The target is an MmcQ/YjbR family DNA-binding protein from Actinomycetes: MARARKARESDIDEIALALPRVSKVPGWGGLPSYQVSRKFFVGYRSPRPDAVDAATGERLTDVLVFRVPDEGDKLALVQGDGPWFTTDHFNGYNAVLLRLAHLGELTRDELAEVIVDAWRSQAPKTVVKTWEAERGK

The starting design is a 69-residue minibinder: MPEFIRRFIENHDDPELRKAGARELKDKPGQITPADREILLKFVNKYGGEEDRDDLDEVLDILAAAERQ

Here is the predicted structure of the unmutated complex.
Amino acid sequence: MARARKARESDIDEIALALPRVSKVPGWGGLPSYQVSRKFFVGYRSPRPDAVDAATGERLTDVLVFRVPDEGDKLALVQGDGPWFTTDHFNGYNAVLLRLAHLGELTRDELAEVIVDAWRSQAPKTVVKTWEAERGK
Amino acid sequence: MPEFIRRFIENHDDPELRKAGARELKDKPGQITPADREILLKFVNKYGGEEDRDDLDEVLDILAAAERQ
């Protein structure tokens, strides 16, 4: 069984753009984001006061936001052993955060699972249903 | 539910009316009850304006501030 390699930044673009109805568009502060039928599911976030380096107090510059299906999935990722986190700014909003500096703590397969779940949570139901039917064949 | 919250929800598809609604939410944070916050979060999670993520951040900042009140 082949060992899954570490995730890298180029995997985000590759995985997201392979999904149906996805486009890469400007988002926070003009930074890249990925949307399905006009709804974002993964995006680069501009530096904001809620996401800071604990040691320096400086705003983080490498934060990504991933939509998640619900609060349960959010808590599972945030309370797990991985690099996923949240801030009070995102309380009640179904999303998790990841620093690019910590991306390599995930395997590519783990990153892909989160990206696909994010896309599924935002995509039109018919698009998801068709995509999943093709996979189940 | 206060009228300005209803207007924000009803006008989410018009970028200019959505910005005006976000400004009104910002101007009246003390009028956002916990029940109103729950309604706004359900809306933002399901239908939120995805064209402009900076507008999303502004709304989430307002709701986070209302939670602390």

The site on the target is made of strands and loops. It offers aromatic side chains (Trp28, Phe40, His89, Phe90, Tyr93), positive charges (Lys39, Arg45, Arg48, Arg67) and exposed backbone from Asn91 to Asn94. The binder meets it with helix 3, helix 4 and the loop between them. Below, target residues are always marked as the target's, and all others belong to the binder. Nothing here is measured: every structure and outcome is a computed prediction.

Is the Arg53Leu design predicted to bind worse than the starting design?

Result: No, it is predicted to bind better, and it becomes the best design so far. Arg53, in helix 4, lies against target Gly27, Trp28 and Phe40, and its backbone hydrogen-bonds to that tryptophan. Leucine keeps all of this. A compact, nonpolar side chain plausibly suits the aromatic patch, and it removes a positive charge from beside a positively charged site.

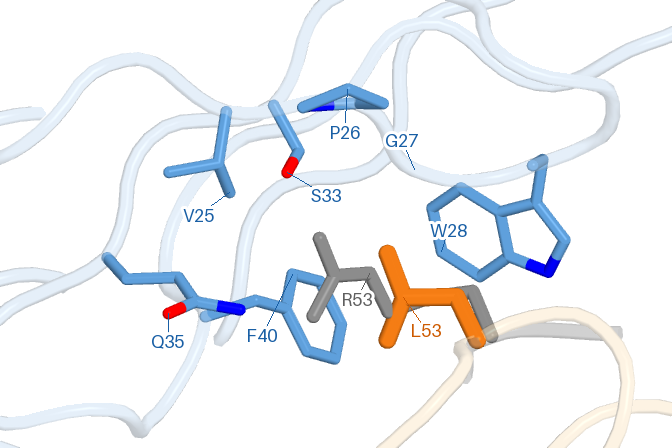
Arg53Leu beside target Gly27, Trp28 and Phe40, with the old side chain gray, the new one orange and target residues blue. In every panel, a dashed line is a polar contact in that particular model; some don't hold up in repeat predictions, and the text doesn't count them.

Does Leu53Asn with Leu60Thr improve predicted binding, or is the pair a liability?

Result: It is a serious liability, and it is discarded. Leu53 covers target Trp28 and Phe40, while Leu60, further along helix 4, rests on target His89, Phe90 and Tyr93. With both made polar, the binder cannot be placed reliably. Losing nonpolar cover for these rings is a likely cause, though the blame cannot be divided.

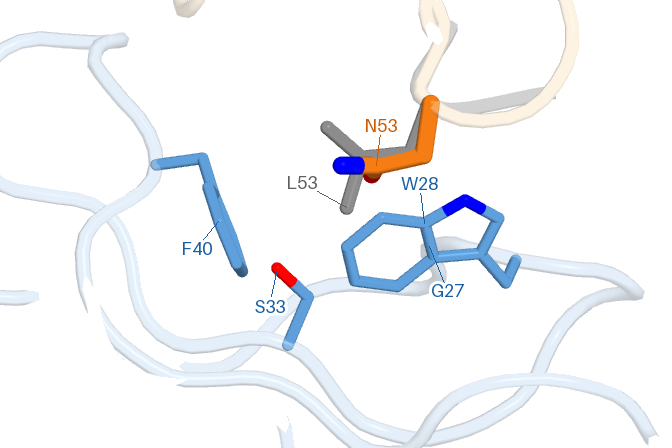
Leu53Asn with target Gly27, Trp28, Ser33 and Phe40.

Which tag fits the prediction for Asn45Thr: better, worse or tie?

Result: Worse, by a wide margin. From helix 3, Asn45 hydrogen-bonds to the backbone of target Gly92 and Asn94, leans on target Tyr93, and bonds through its own backbone to target Arg67. The mutant has no dependable bound structure. Threonine is also polar, but it is shorter and branches near the backbone, so it probably cannot reproduce this geometry.

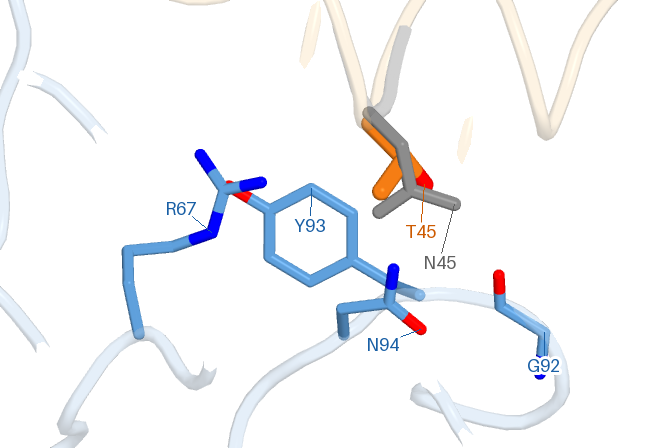
Asn45Thr laid onto the earlier design's pose, with target Arg67, Gly92, Tyr93 and Asn94.

For modelled binding, is Arg68Lys an upgrade or a downgrade?

Result: Neither; it is a sideways move and is not kept. Arg68, at the end of helix 4, has no lasting contact with the target, whereas lysine forms a salt bridge with target Asp88. An ion pair at the rim may be worth little because water competes for both charges.

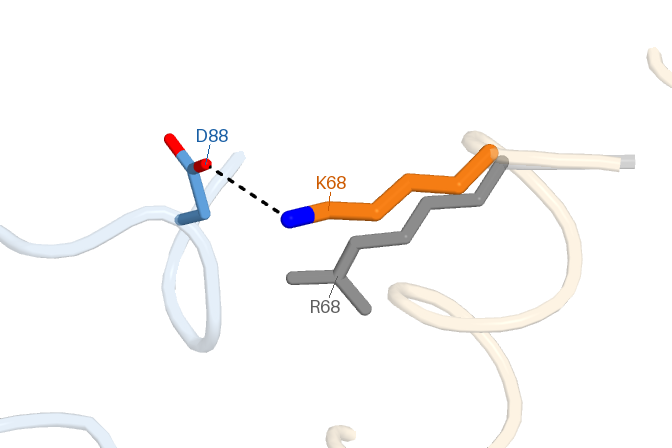
Arg68Lys with target Asp88.

How does Asp57Val with Ala64Gln change predicted binding?

Result: It erodes it badly. In helix 4, Asp57 hydrogen-bonds to target Trp28 and His89 and forms salt bridges with target Arg45 and Arg48. Valine still touches the rings but makes none of those bonds. Gln64 settles against target Asp88 and Asn91, where alanine only skimmed the surface. Elsewhere, Arg37 and the Leu53 backbone lose hydrogen bonds, and Asp61 loses its salt bridge. Removing the carboxylate is the likelier cause, but it is not tested alone.

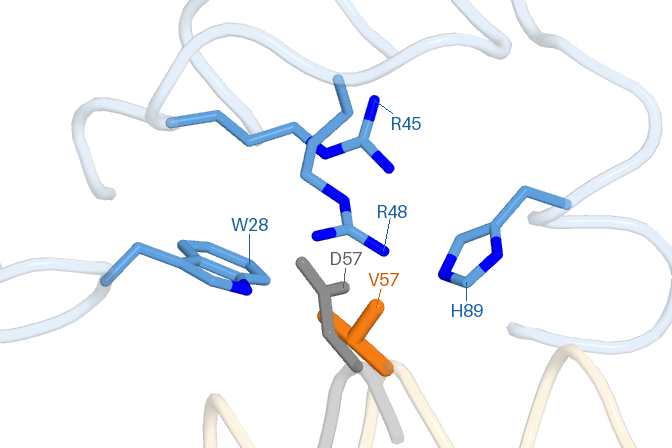
Asp57Val with target Trp28, Arg45, Arg48 and His89.

Would Leu56Arg with Asp57Leu be a step backward for this binder?

Result: Yes, predicted binding worsens greatly, and no trustworthy complex emerges. The pair replaces a leucine that rests on target Tyr93 and the aspartate that pairs with target Arg45 and Arg48. Helix 4 thus gains a positive charge and loses a negative one, presumably a poor match for a site rich in arginine.

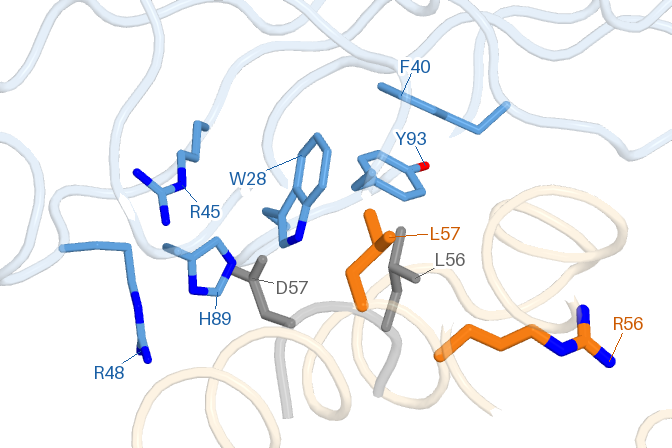
Leu56Arg and Asp57Leu with target Trp28, Phe40, Arg45, Arg48, His89 and Tyr93.

Is the design with Lys28Arg and Arg68Lys expected to bind worse than the best design so far?

Result: No, it is expected to bind better, and both mutations join Arg53Leu. Position 28, in helix 2, makes no regular target contact before or after, and Lys68 now only brushes target Asp88. Since Arg68Lys alone is neutral, the gain seems to need Lys28Arg, by itself or in combination. The contacts do not explain why.

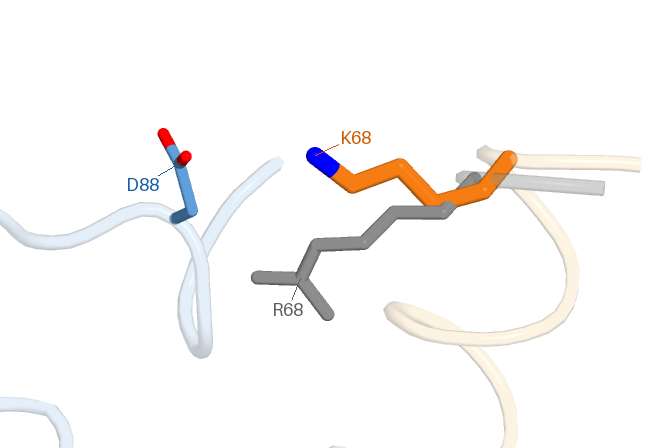
Arg68Lys near target Asp88.

Does Leu41Phe with Glu67Leu help modelled binding, or is it a liability?

Result: It is a liability. In helix 3, phenylalanine keeps leucine's contact with target Gly92 and extends to target Asn91. That asparagine, however, loses its hydrogen bond from Glu67 in helix 4, where leucine merely touches it, and its backbone loses the bond from Arg37. The added packing apparently does not repay the lost polar bonds.

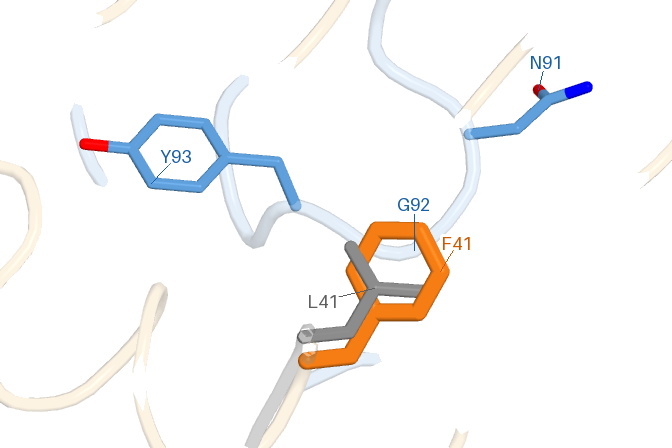
Leu41Phe with target Asn91, Gly92 and Tyr93.

How should the prediction for Pro29Lys with Tyr47His be tagged: better, worse or tie?

Result: Better, and both are carried forward. Position 29 in helix 2 stays out of the interface. His47 in helix 3 grazes target Lys39, where tyrosine had no consistent partner, and Leu56 now meets target Phe40. A subtle adjustment of the binder's fold may be responsible, but neither mutation can be credited alone.

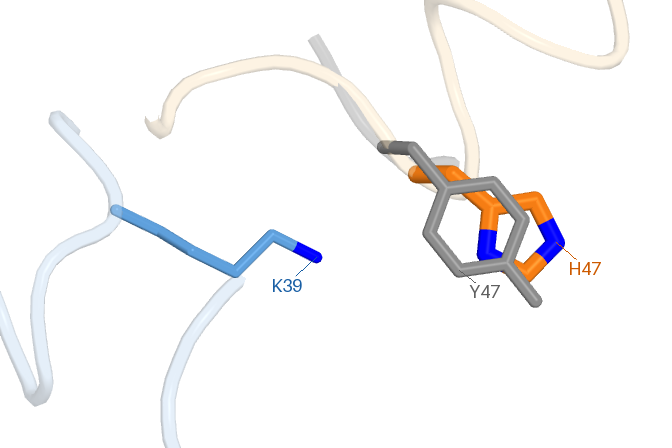
Tyr47His with target Lys39.

Is Ile5Val with Asp55Leu a predicted upgrade or downgrade?

Result: Neither, so the best design so far stands. Position 5 in helix 1 and position 55 in helix 4 do not engage the target in either form. Leu56 loses its contact with target Phe40 at no evident cost, which suggests that this contact is dispensable.

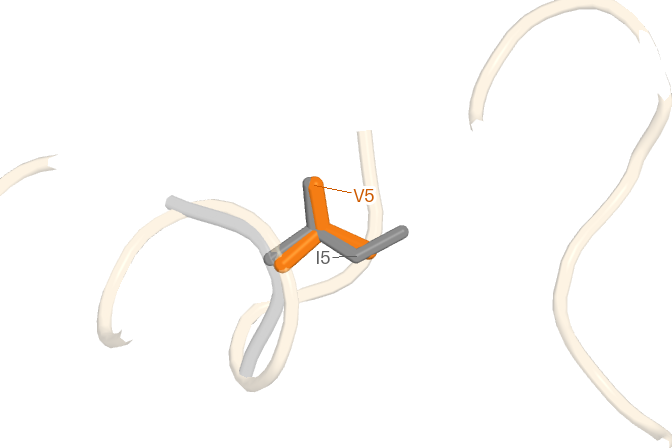
Ile5Val, with no target residue close enough to draw.

Briefly, what does His47Phe with Leu53Asn do to computed binding?

Result: It erodes it. Phe47 gives up the light touch on target Lys39. Asn53 keeps the contacts with target Gly27 and Trp28 and adds a hydrogen bond to target Ser33, but no longer reaches target Phe40. This fits a preference for nonpolar packing at position 53, although His47Phe may contribute.

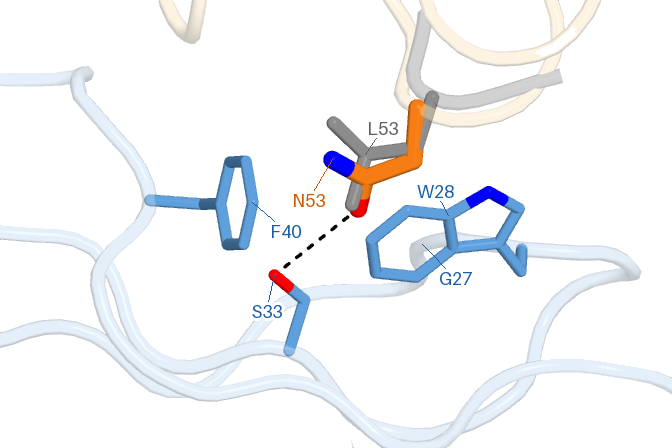
Leu53Asn beside target Gly27, Trp28, Ser33 and Phe40.

Would Glu16Lys with Ile62Val set this binder back?

Result: No, predicted binding more or less stands still, and the pair is not kept. Neither position 16 in helix 2 nor position 62 in helix 4 holds a target contact before or after, which is probably why even a charge reversal is tolerated.

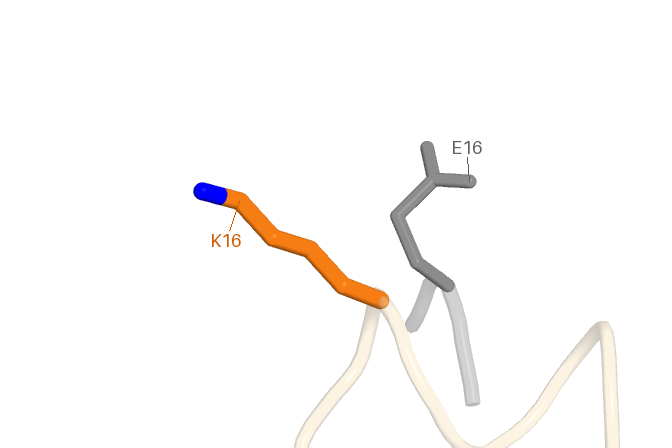
Glu16Lys, with no target residue near enough to show.

Is the design with Glu58Lys and Ala64Glu predicted to bind worse than the best design so far?

Result: Yes, far worse, and its placement on the target becomes uncertain. Both positions are in helix 4, where Glu58 has no stable partner and Ala64 lightly touches target Asp88 and His89. Glu64 might crowd that loop or repel the aspartate, and Lys58 might weaken the attraction to the positive site. Both explanations are conjecture.

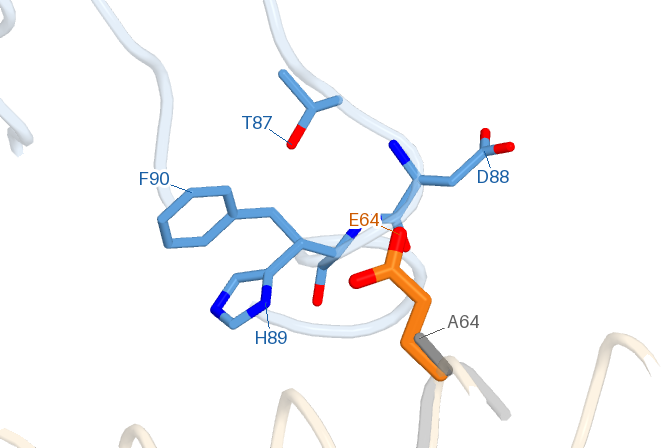
Ala64Glu laid onto the earlier design's pose, with target Thr87, Asp88, His89 and Phe90.

Does Gly48Tyr improve expected binding, or is it a liability?

Result: It is a liability. Gly48, in the loop between helices 3 and 4, just reaches target Lys39, Arg67 and Gln122. Tyrosine finds no lasting contact, and Leu56 slips off target Phe40. Glycine allows backbone angles that other residues resist, so the loop may need it to turn comfortably.

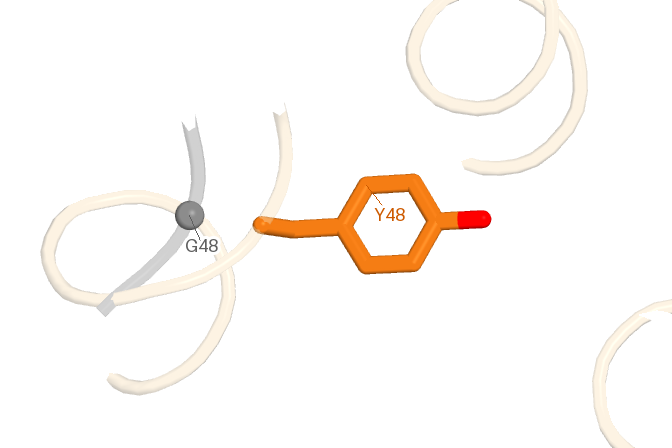
Gly48Tyr, with no target residue within drawing distance.

Better, worse or tie: which describes the prediction for Leu56Ile?

Result: Worse, and greatly so. Leu56 lies against target Phe40, while isoleucine meets target Tyr93 instead. That switch does not explain so large a drop, since the starting design's leucine also rests on that tyrosine. Isoleucine branches closer to the backbone and may fit this part of helix 4 poorly.

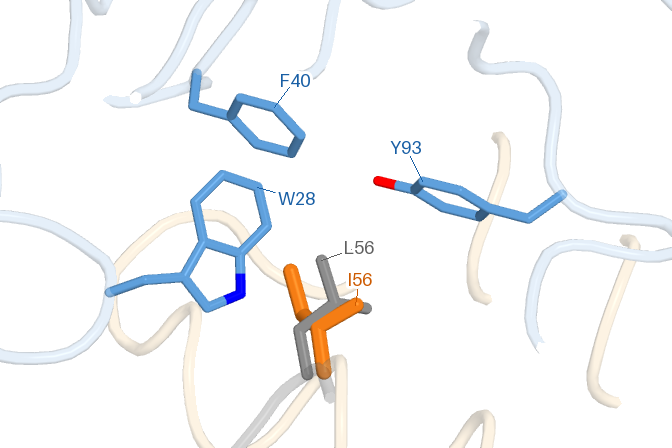
Leu56Ile with target Trp28, Phe40 and Tyr93.

For predicted binding, is Arg37Leu with Leu60Met an upgrade or a downgrade?

Result: A large downgrade. Leu37 in helix 3 cannot make arginine's hydrogen bond to the backbone of target Asn91. The binder shifts, and position 60 leaves target His89, Phe90 and Tyr93 for target Arg38. Also lost are Gly49's backbone bond to target Phe40, Glu50's contact with target Lys39 and Asp57's salt bridge to target Arg48. Either original residue, or both, may help hold the binder in register.

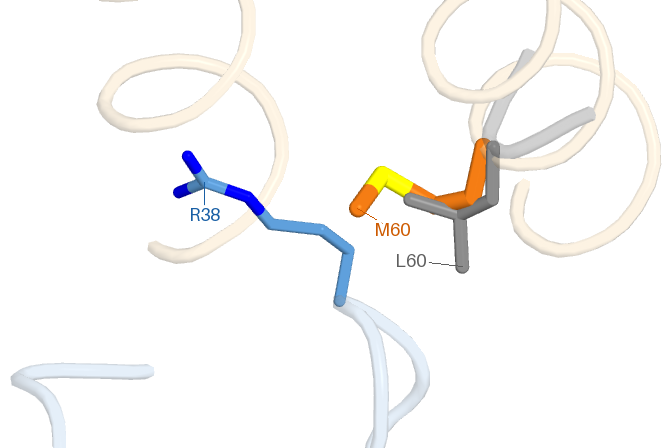
Leu60Met with target Arg38, the old binder laid onto the new pose.

In short, how does Asn45Asp with Glu50Leu affect modelled binding?

Result: It erodes it severely. Asp45 gains a salt bridge with target Arg67 but loses the bonds to the backbone of target Gly92 and Asn94. In the binder's loop, Leu50 lets go of target Lys39, and both Gly49 and helix 4's Leu56 part from target Phe40. Aspartate lacks asparagine's hydrogen-bond donor, so this result, alongside Asn45Thr, suggests that the amide matters, though Glu50Leu may share the blame.

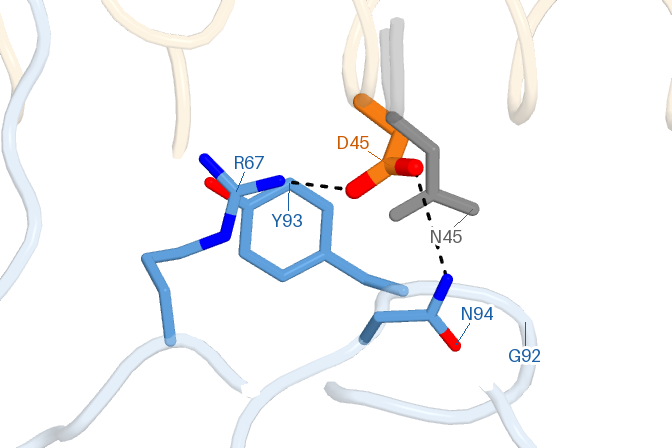
Asn45Asp with target Arg67, Gly92, Tyr93 and Asn94.

Would Val44Trp with Leu53Met be a step backward?

Result: Yes, predicted binding worsens sharply. Val44 in helix 3 sits against target Tyr93, whereas tryptophan makes only glancing contact with it and with target Arg67. The backbones of Asn45 and Lys46 lose their bonds to target Arg67 and Lys39, respectively. Met53 retains leucine's contacts and adds target Ser33, so suspicion falls mainly on the bulk at position 44.

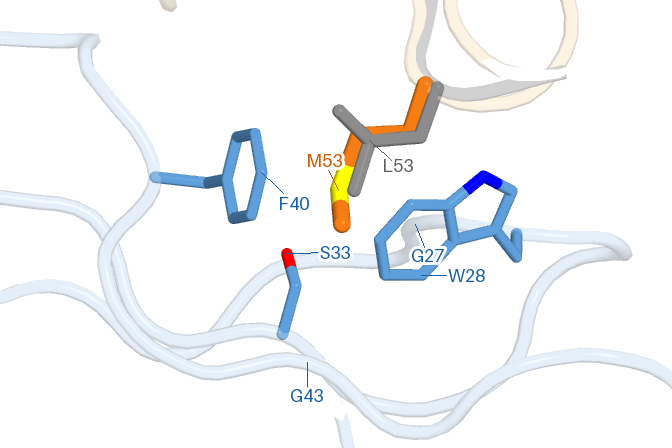
Leu53Met with target Gly27, Trp28, Ser33 and Phe40.

Is the design with Leu53Trp and Asp61Gln expected to bind worse than the best design so far?

Result: Yes, worse. Trp53 preserves leucine's contacts and reaches target Ser33. In helix 4, Gln61 trades aspartate's salt bridge with target Arg48 for a hydrogen bond and loses hold of target His89. Asp57 stops packing against that histidine, though it gains a backbone bond to it. The lost charge, the larger ring or both could be responsible.

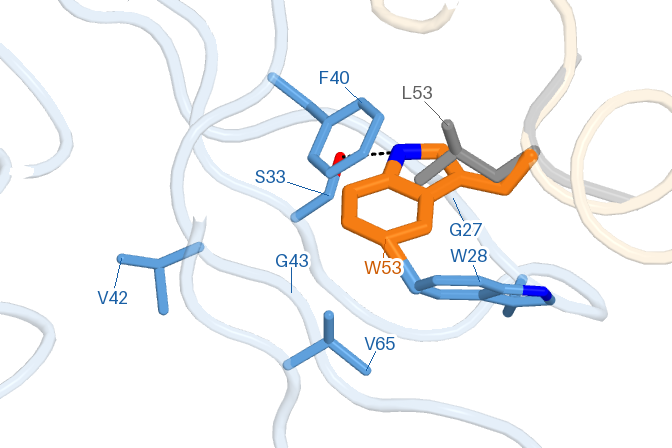
Leu53Trp with target Gly27, Trp28, Ser33 and Phe40.

The best design overall carries Lys28Arg, Pro29Lys, Tyr47His, Arg53Leu and Arg68Lys, and is predicted to bind far better than the start, with a confidently modelled interface. Its sequence is: MPEFIRRFIENHDDPELRKAGARELKDRKGQITPADREILLKFVNKHGGEEDLDDLDEVLDILAAAEKQ

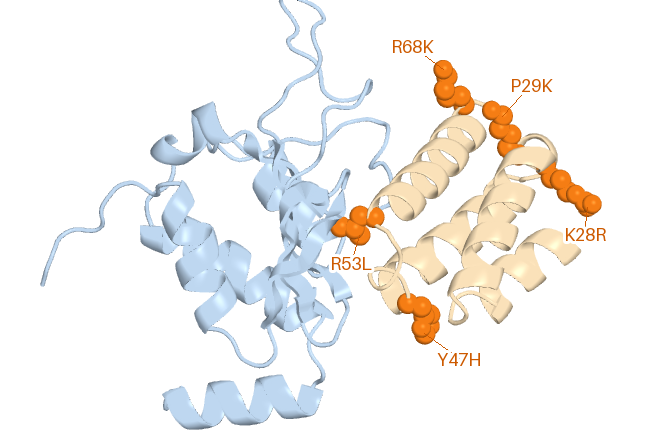
The whole final complex, with the target pale blue, the binder pale orange and side chains that differ from the start as orange spheres.

The predictions favor a binder whose helix 4 offers leucines to the target's rings and acids to its arginines. Leu53 covers target Trp28 and Phe40, Leu56 lies alongside, and Leu60 meets target His89, Phe90 and Tyr93. Asp57 pairs with target Arg45 and Arg48, Asp61 shares the latter, and both hydrogen-bond to target His89. On helix 3, the predictions favor a small nonpolar Val44, with Asn45 and Arg37 bonding to the backbone of the target loop that Glu67 also reaches. The turn between the helices fares best with Gly48 retained.

They disfavor putting arginine back at 53, replacing Asn45 or Leu56 even with a similar residue, and enlarging Gly48. Less certainly, because the evidence comes from paired mutations, they disfavor removing the interface acids, replacing Leu60, adding bulk at 44 or 64, and trading hydrogen bonds for extra packing.